Design review of a minibinder against a Spirochaetaceae DUF192 domain-containing protein

Target sequence: MRVGDHPFRVELAVTVEDRARGLMFREDLAPDQAMLFVFPDSAPRSFWMKDTPLPLSIAFISAAGVILEMYDMEPLSLDPVRSRFPARFALEVNQGRFTELGIAPGDRIELEKLPPALRP

Starting binder, 94 residues: SEAERIREAIRDLRRIKEKIERGEELTKDDLRKIASYIKLAMDLDPEAGRRLFAVYRERGVGPLINDENADPIEVVYEEIEVLLRILERLLRRQ

Folding the sequences together gives this model.
């Protein structure tokens, strides 16, 4: 799946259980790997880094596949990171990868690479 | 040994639980230890993950925080209590 102009190997978190687990307890994530959280609706989202030792960045993404907001998240932090706008998806990558690749708000994810049932 | 790792985890988790009971702030090292001991429990007991995720679900936490009044420290405290029960049971089976 492309994020902006850059290919990523994307793991999907679709079920309530998969989304609740996320990247918790993971000790590594390859530079081209990401986790895409797929929600059933668009709503404000809150994420935290409890039990997540990896340094991550998150992008909150609209139903149109547009990146709205991006944040760095402190490993193991109990402080929630909250979206300001409704998000249909959230994408987690290694911290700093968005900046490193020049990915910014307004860039798109490839929604057509999702299974048809998961497309808005 | 496996038993020694479990005993160490129990000692550390009890210490951290007591810090919470005294109102002390948890350090990054405390949080790292909790995460590592959850992984240990999940490696040793196939049901550990389900029991821990039941806590998260009941508290409305995870990628989506459904309870705006959720207290992160209360969630960590319950997590430690579940984790201690798992590890103490595993140690008795040694």
């Amino acid at each position: 799946m492309r994020v902006g102009d850059h290919p990523f190997r994307v793991e999907l978190a679709v079920t309530v259980e998969d989304r609740a687990r996320g990247l918790m307890f993971r000790e590594d994530l390859a530079p081209d790997q990401a986790m895409l959280f797929v929600f059933p609706d668009s709503a404000p989202r809150s994420f935290w880094m409890k039990d997540t030792p990896l340094p991550l960045s998150i992008a909150f993404i609209s139903a149109a596949g547009v990146i709205l907001e991006m944040y760095d998240m402190e490993p193991l932090s109990l402080d929630p990171v909250r979206s300001r706008f409704p998000a249909r998806f959230a994408l987690e990558v290694n911290q700093g990868r968005f900046t490193e690749l020049g990915i910014a708000p307004g860039d798109r994810i490839e929604l057509e690479k999702l299974p048809p049932a998961l497309r808005p | 040994s496996e038993a020694e790792r479990i005993r160490e985890a129990i000692r550390d988790l009890r210490r951290i639980k007591e810090k919470i009971e005294r109102g002390e702030e948890l350090t990054k090292d405390d949080l790292r230890k909790i995460a590592s001991y959850i992984k240990l429990a999940m490696d040793l007991d196939p049901e550990a993950g389900r029991r821990l995720f039941a806590v998260y679900r009941e508290r409305g936490v995870g990628p989506l925080i459904n309870d705006e009044n959720a207290d992160p420290i209360e969630v960590v405290y319950e997590e430690i209590e579940v984790l201690l029960r798992i590890l103490e049971r595993l140690l008795r089976r040694q």

The target site is mostly loops, where hydrophobic Met24, Phe25, Trp48, Leu76 and Leu78 lie among charged Glu27, Lys50 and Asp51. The binder meets it with helices 2, 3 and 4 and the loop joining the last two. Nothing here is measured: all structures and effects on binding are a model's predictions. Each mutant is built on, and compared with, the best design so far, called the working design.

The first mutant pairs L64G in the loop with E79D in helix 4. Leu64 grazes target Ser46, while Glu79 forms a salt bridge with target Lys50 near the like-charged Asp51. The mutant is superior by the score, and both edits stay. Gly64 makes a backbone hydrogen bond with target Ser46 and Asp79 keeps the bridge, although binder Tyr56 loses a hydrogen bond to target Asp51. Removing the leucine side chain may let the loop settle closer.

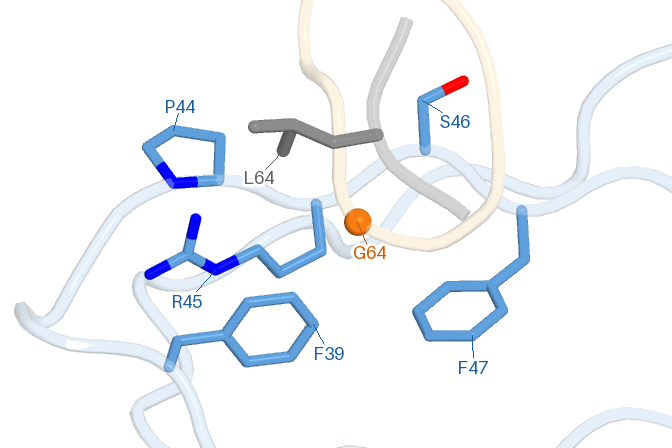
L64G beside target Ser46 and Phe47, with the old side chain gray, the new residue orange and target residues blue. These views use one predicted model apiece and draw its polar contacts as dashes; some don't hold up in repeat predictions, and the text doesn't count them.

P72L replaces a helix 4 proline that rests on target Trp48. By the score it is far inferior, and it is dropped. No reliable bound pose emerges; proline's compact ring may suit the tryptophan, or its rigidity may shape the helix.

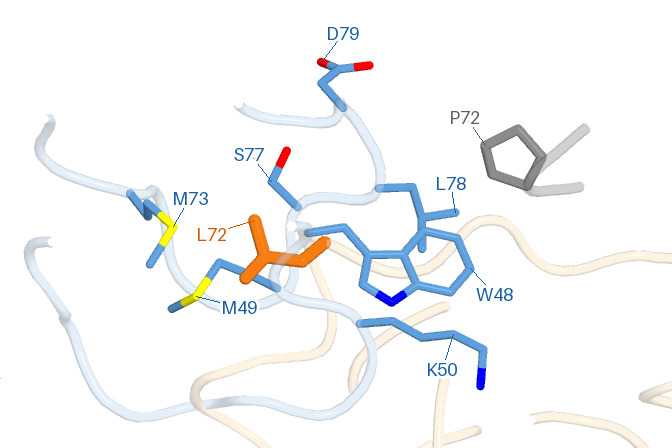
P72L laid onto the working design's pose, near target Trp48 and Leu78.

Next come A35Y in helix 2 and I80L in helix 4. Ala35 touches target Asp51, and Ile80 has no lasting target contact. This pair is superior by the score and is carried forward. Tyr35 reaches target Phe25, Asp51, Pro53 and Leu76 and hydrogen bonds to Glu27, while Leu80 makes no steady contact and Gly64 loses its backbone bond. The ring probably fills space that alanine leaves empty, though neither edit is tested alone.

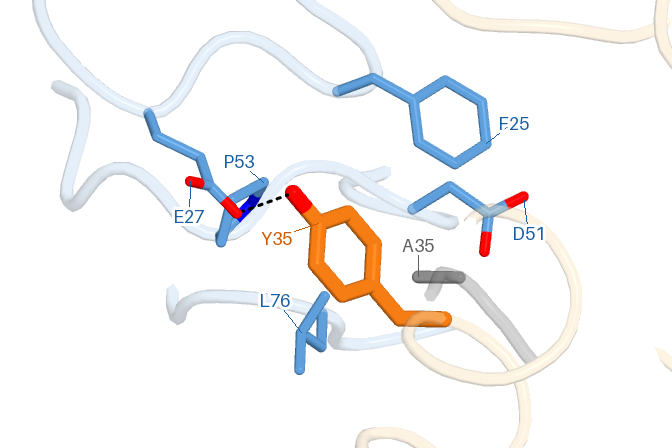
A35Y among target Phe25, Glu27, Asp51, Pro53 and Leu76.

F53R and Y56F in helix 3 come with G64H. Phe53 and Tyr56 lie against target Met24, Tyr56 now hydrogen bonds to target Lys50 and Asp51, and Gly64 skims the surface around target Phe47. The result is far inferior by the score and is discarded. With no trustworthy pose, the added charge, missing hydroxyl and bulkier loop all remain possible causes.

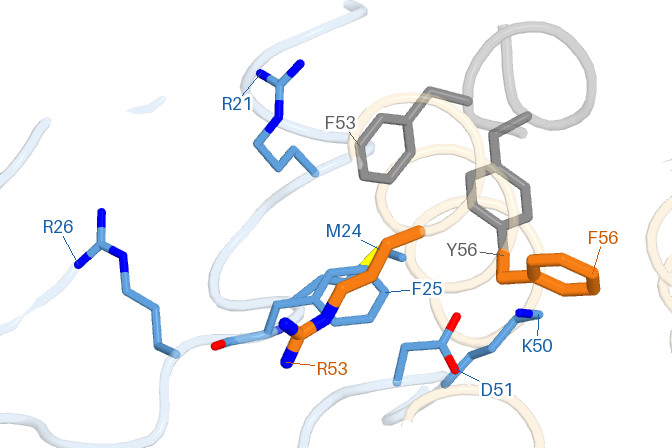
Y56F and F53R laid onto the working design's pose, near target Met24, Lys50 and Asp51.

Another mutant combines Y56F with R57E, removing the hydroxyl that binds target Lys50 and Asp51 and reversing the charge of a residue that brushes target Glu17. It proves far inferior by the score. The binder cannot be placed with confidence; lost hydrogen bonds or repulsion between glutamates could be responsible.

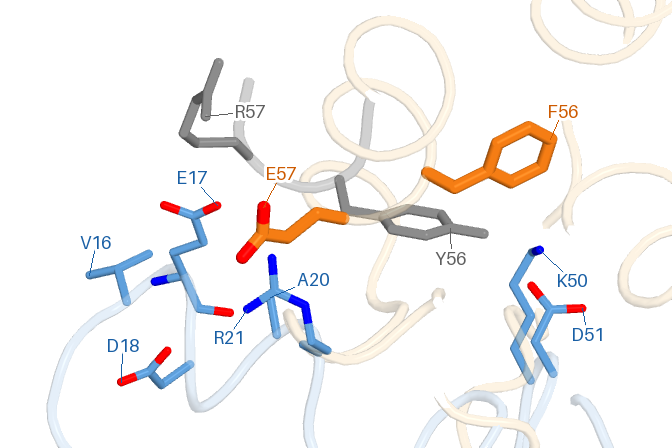
Y56F and R57E laid onto the working design's pose, near target Glu17, Lys50 and Asp51.

Y56F with P72L alters the binder's contacts at target Lys50, Asp51 and Trp48 together. By the score, this mutant is far inferior. Its pose is uncertain, and since P72L alone does similar harm, it says little about the hydroxyl.

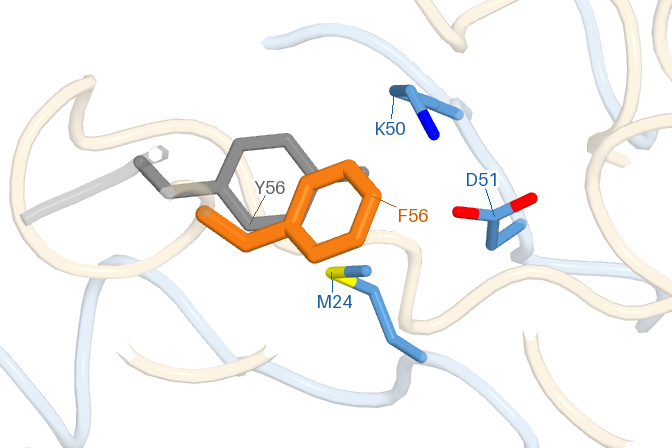
Y56F laid onto the working design's pose, beside target Met24, Lys50 and Asp51.

R11E changes a helix 1 residue with no steady target contact, while Y35S removes the ring lying between target Phe25 and Leu76. The mutant is inferior by the score and is set aside. Glu11 finds no steady partner, and Ser35 reaches only target Asp51. Lost packing and the lost bond to target Glu27 are the likely cost.

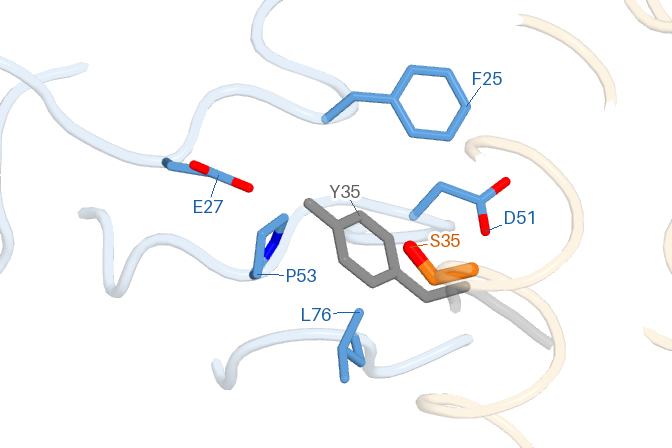
Y35S among target Phe25, Glu27, Asp51 and Leu76.

Y56V shortens the side chain that meets target Met24, Lys50 and Asp51, and G64A adds a methyl where the loop skims target Phe47. Together they are far inferior by the score. No dependable pose results. Valine presumably cannot replace tyrosine's reach or hydrogen bonds, and alanine may also constrain the loop.

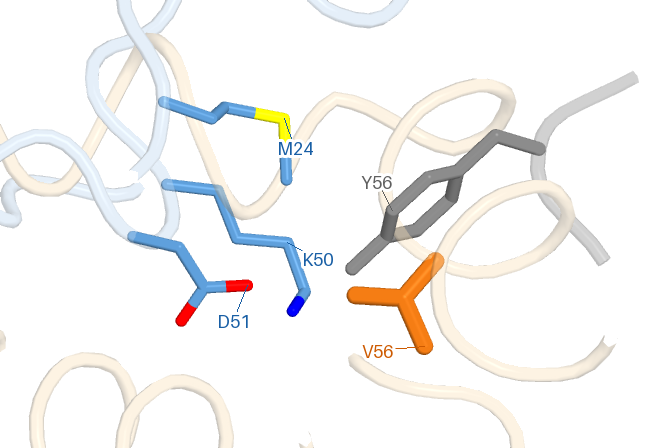
Y56V laid onto the working design's pose, beside target Met24, Lys50 and Asp51.

In helix 2, Y35F and I38W change two residues touching target Phe25, with Tyr35 also bonded to target Glu27. The combination is superior by the score and becomes the working design. Phe35 keeps the packing without the hydrogen bond, Trp38 lies on target Phe25, and binder Leu52 joins it there. Tryptophan's broad face may cover that ring well enough to outweigh the lost bond.

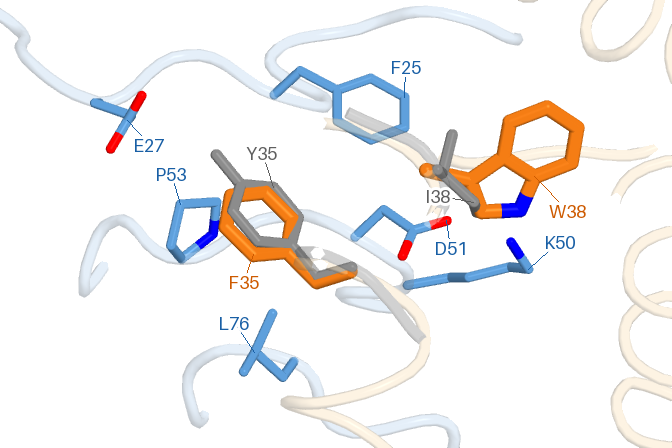
Y35F and I38W near target Phe25, Glu27 and Asp51.

P72Y puts an aromatic ring in place of the proline, which now touches target Trp48 and Pro80. This single edit is far inferior by the score. As with leucine, the pose is unresolved, suggesting that the position needs proline's small size or its backbone constraint.

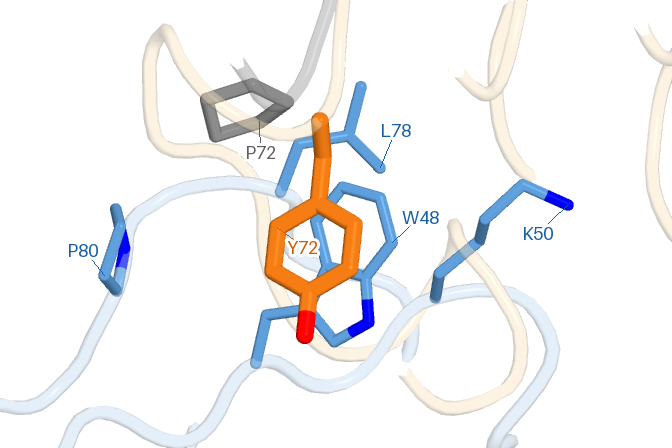
P72Y laid onto the working design's pose, near target Trp48 and Pro80.

L31R and F35Y alter helix 2, where Leu31 contacts target Leu76 and Leu78 and Phe35 sits against target Phe25 and Pro53. The mutant is about level by the score, so the working design stands. Arg31 adds contact with target Ser77, and Tyr35 regains the bond to target Glu27. These contacts do not explain the tie, though a charge beside leucines might offset the bond.

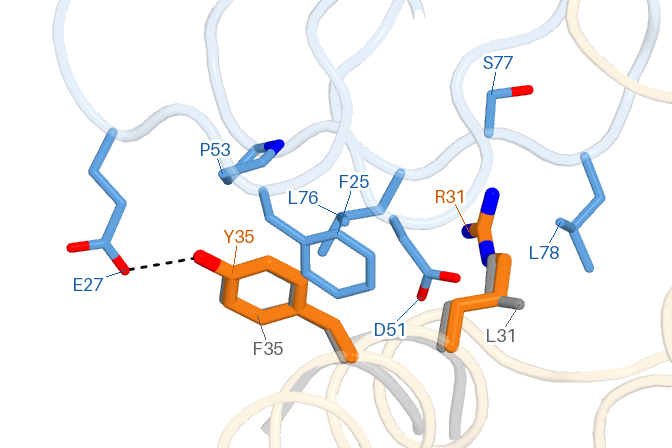
F35Y and L31R near target Glu27, Leu76, Ser77 and Leu78.

W38I shrinks the residue on target Phe25, and G64L enlarges the one lightly touching target Phe37 and Phe47. Restoring these starting residues gives a mutant far inferior by the score. It has no convincing pose, so the cause is unclear; intervening edits may have changed what these positions tolerate.

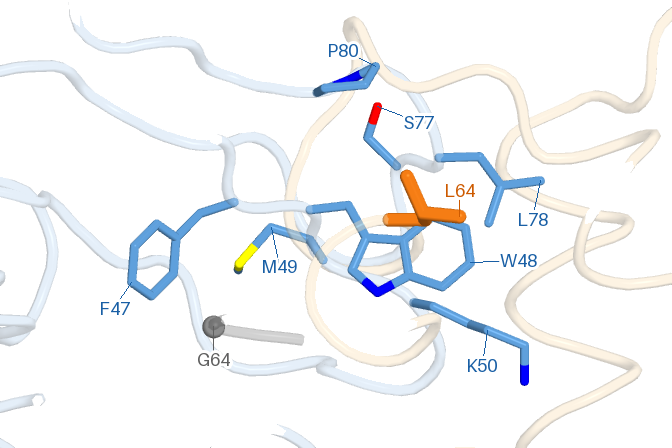
G64L laid onto the working design's pose, with target Phe47, Trp48 and Pro80.

M42Y changes a helix 2 contact with target Phe25, and P63V replaces a loop proline nestled against target Ala20, Met24 and Trp48. By the score the pair is inferior, and neither edit stays. Tyr42 still meets target Phe25, but binder Lys39, Leu52 and Phe53 leave it, and Val63 trades target Met24 for Phe37 and Phe47. Either edit could be disturbing the surrounding packing.

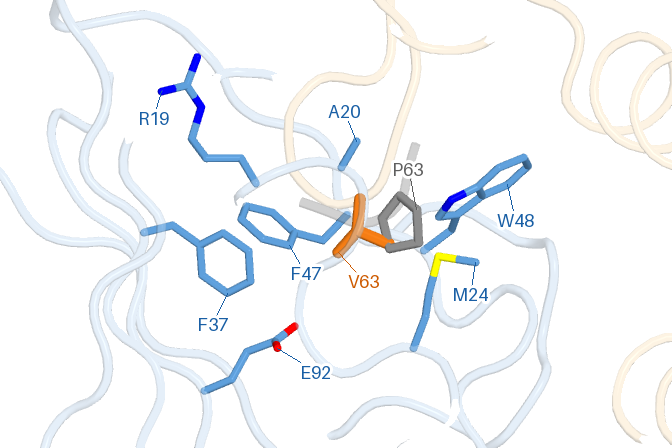
P63V among target Ala20, Met24, Phe37, Phe47 and Trp48.

R32L, N66Y and D79S arrive together. Arg32 in helix 2 leans on target Leu76, Asn66 in the loop grazes target Arg45 and Ser46, and Asp79 bridges to target Lys50 near Asp51. The mutant is superior by the score, and all three edits are kept. Leu32 stays on target Leu76, while Tyr66 packs against target Arg19 and Phe39 and hydrogen bonds to the Arg19 backbone. Ser79 gives up both the salt bridge and the nearby repulsion. A better hydrophobic match, a new loop anchor and relief of like charges may each contribute.

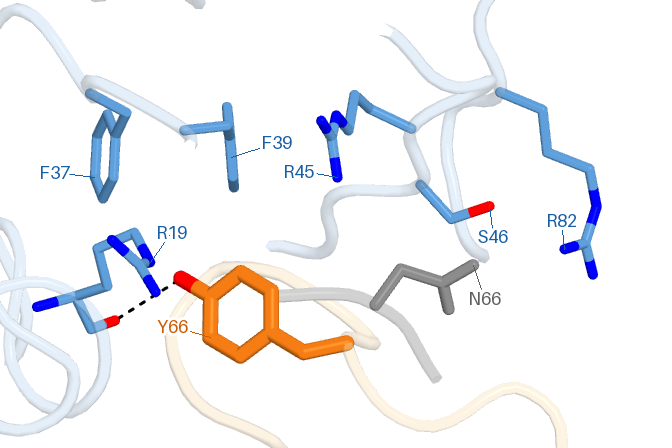
N66Y near target Arg19, Phe39, Arg45 and Ser46.

F35Y alone adds a hydroxyl to the ring touching target Phe25, Asp51, Pro53 and Leu76. It is superior by the score and is adopted. Tyr35 keeps those contacts and hydrogen bonds to target Glu27. That bond is the likely benefit, perhaps masked by companion edits in the earlier swaps between these residues.

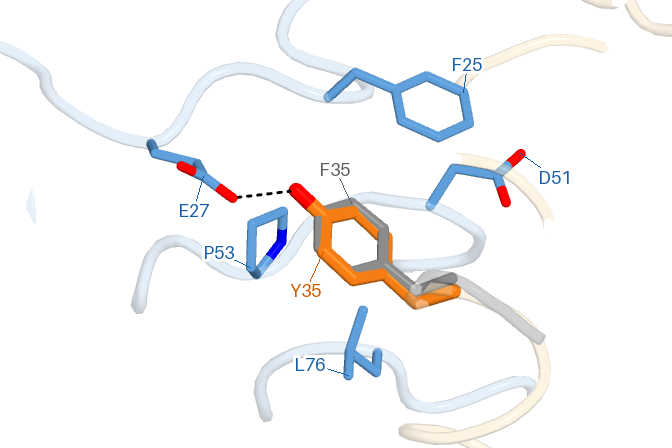
F35Y among target Phe25, Glu27, Asp51, Pro53 and Leu76.

Y35A and W38D remove two rings from target Phe25, while G64L adds bulk where the loop brushes target Ser46 and Phe47. The outcome is far inferior by the score. Ala35 touches only target Asp51, Asp38 bridges to target Lys50 but lies beside Phe25 and Asp51, and Leu64 meets target Arg19 and Ala20. Binder Leu52 and Phe53 lose target Phe25. The new salt bridge apparently cannot repay the lost packing and added repulsion.

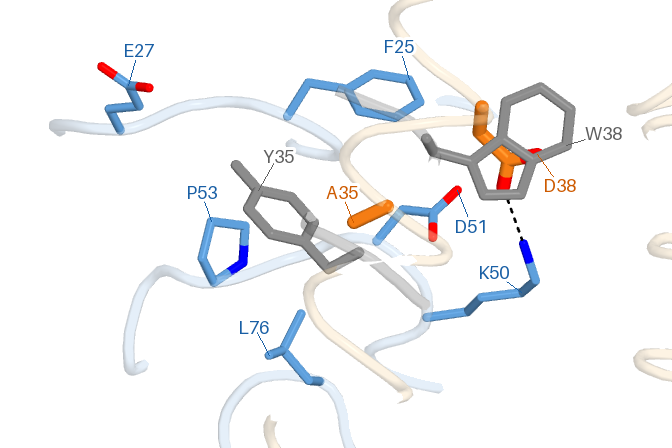
Y35A and W38D near target Phe25, Lys50 and Asp51.

The best design overall carries R32L, A35Y, I38W, L64G, N66Y, E79S and I80L. It is far superior to the start by the score, and its interface is predicted with confidence.

Final sequence: SEAERIREAIRDLRRIKEKIERGEELTKDDLLKIYSYWKLAMDLDPEAGRRLFAVYRERGVGPGIYDENADPIEVVYESLEVLLRILERLLRRQ

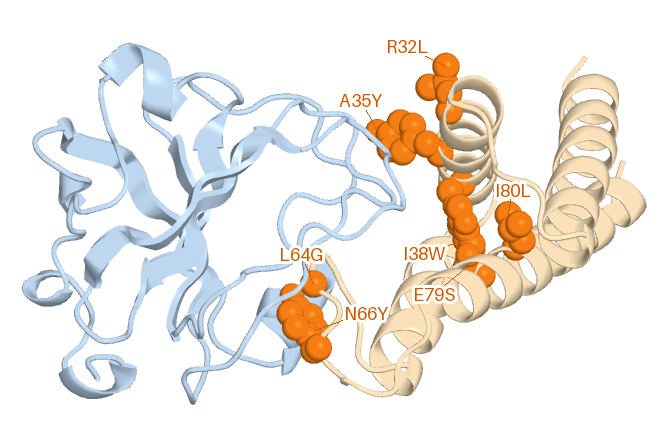
The final complex, with the target pale blue, the binder pale orange and side chains that differ from the start as orange spheres.

The predictions favor a binder that surrounds target Phe25 with aromatic and hydrophobic side chains, here Tyr35, Trp38, Met42, Leu52 and Phe53. Tyrosine at 35, which also reaches target Glu27, has the most direct support. Leucines at 31 and 32 cover target Leu76, Tyr56 supplies hydrogen bonds to target Lys50 and Asp51, and Pro72 rests on target Trp48. The favored loop has Pro63, Gly64 and Tyr66, and helix 4 has a small neutral residue at 79, though these choices rest on combined edits. The predictions argue against leucine or tyrosine at 72 and, less separably, against replacing Tyr56, enlarging Gly64 or stripping the rings from 35 and 38.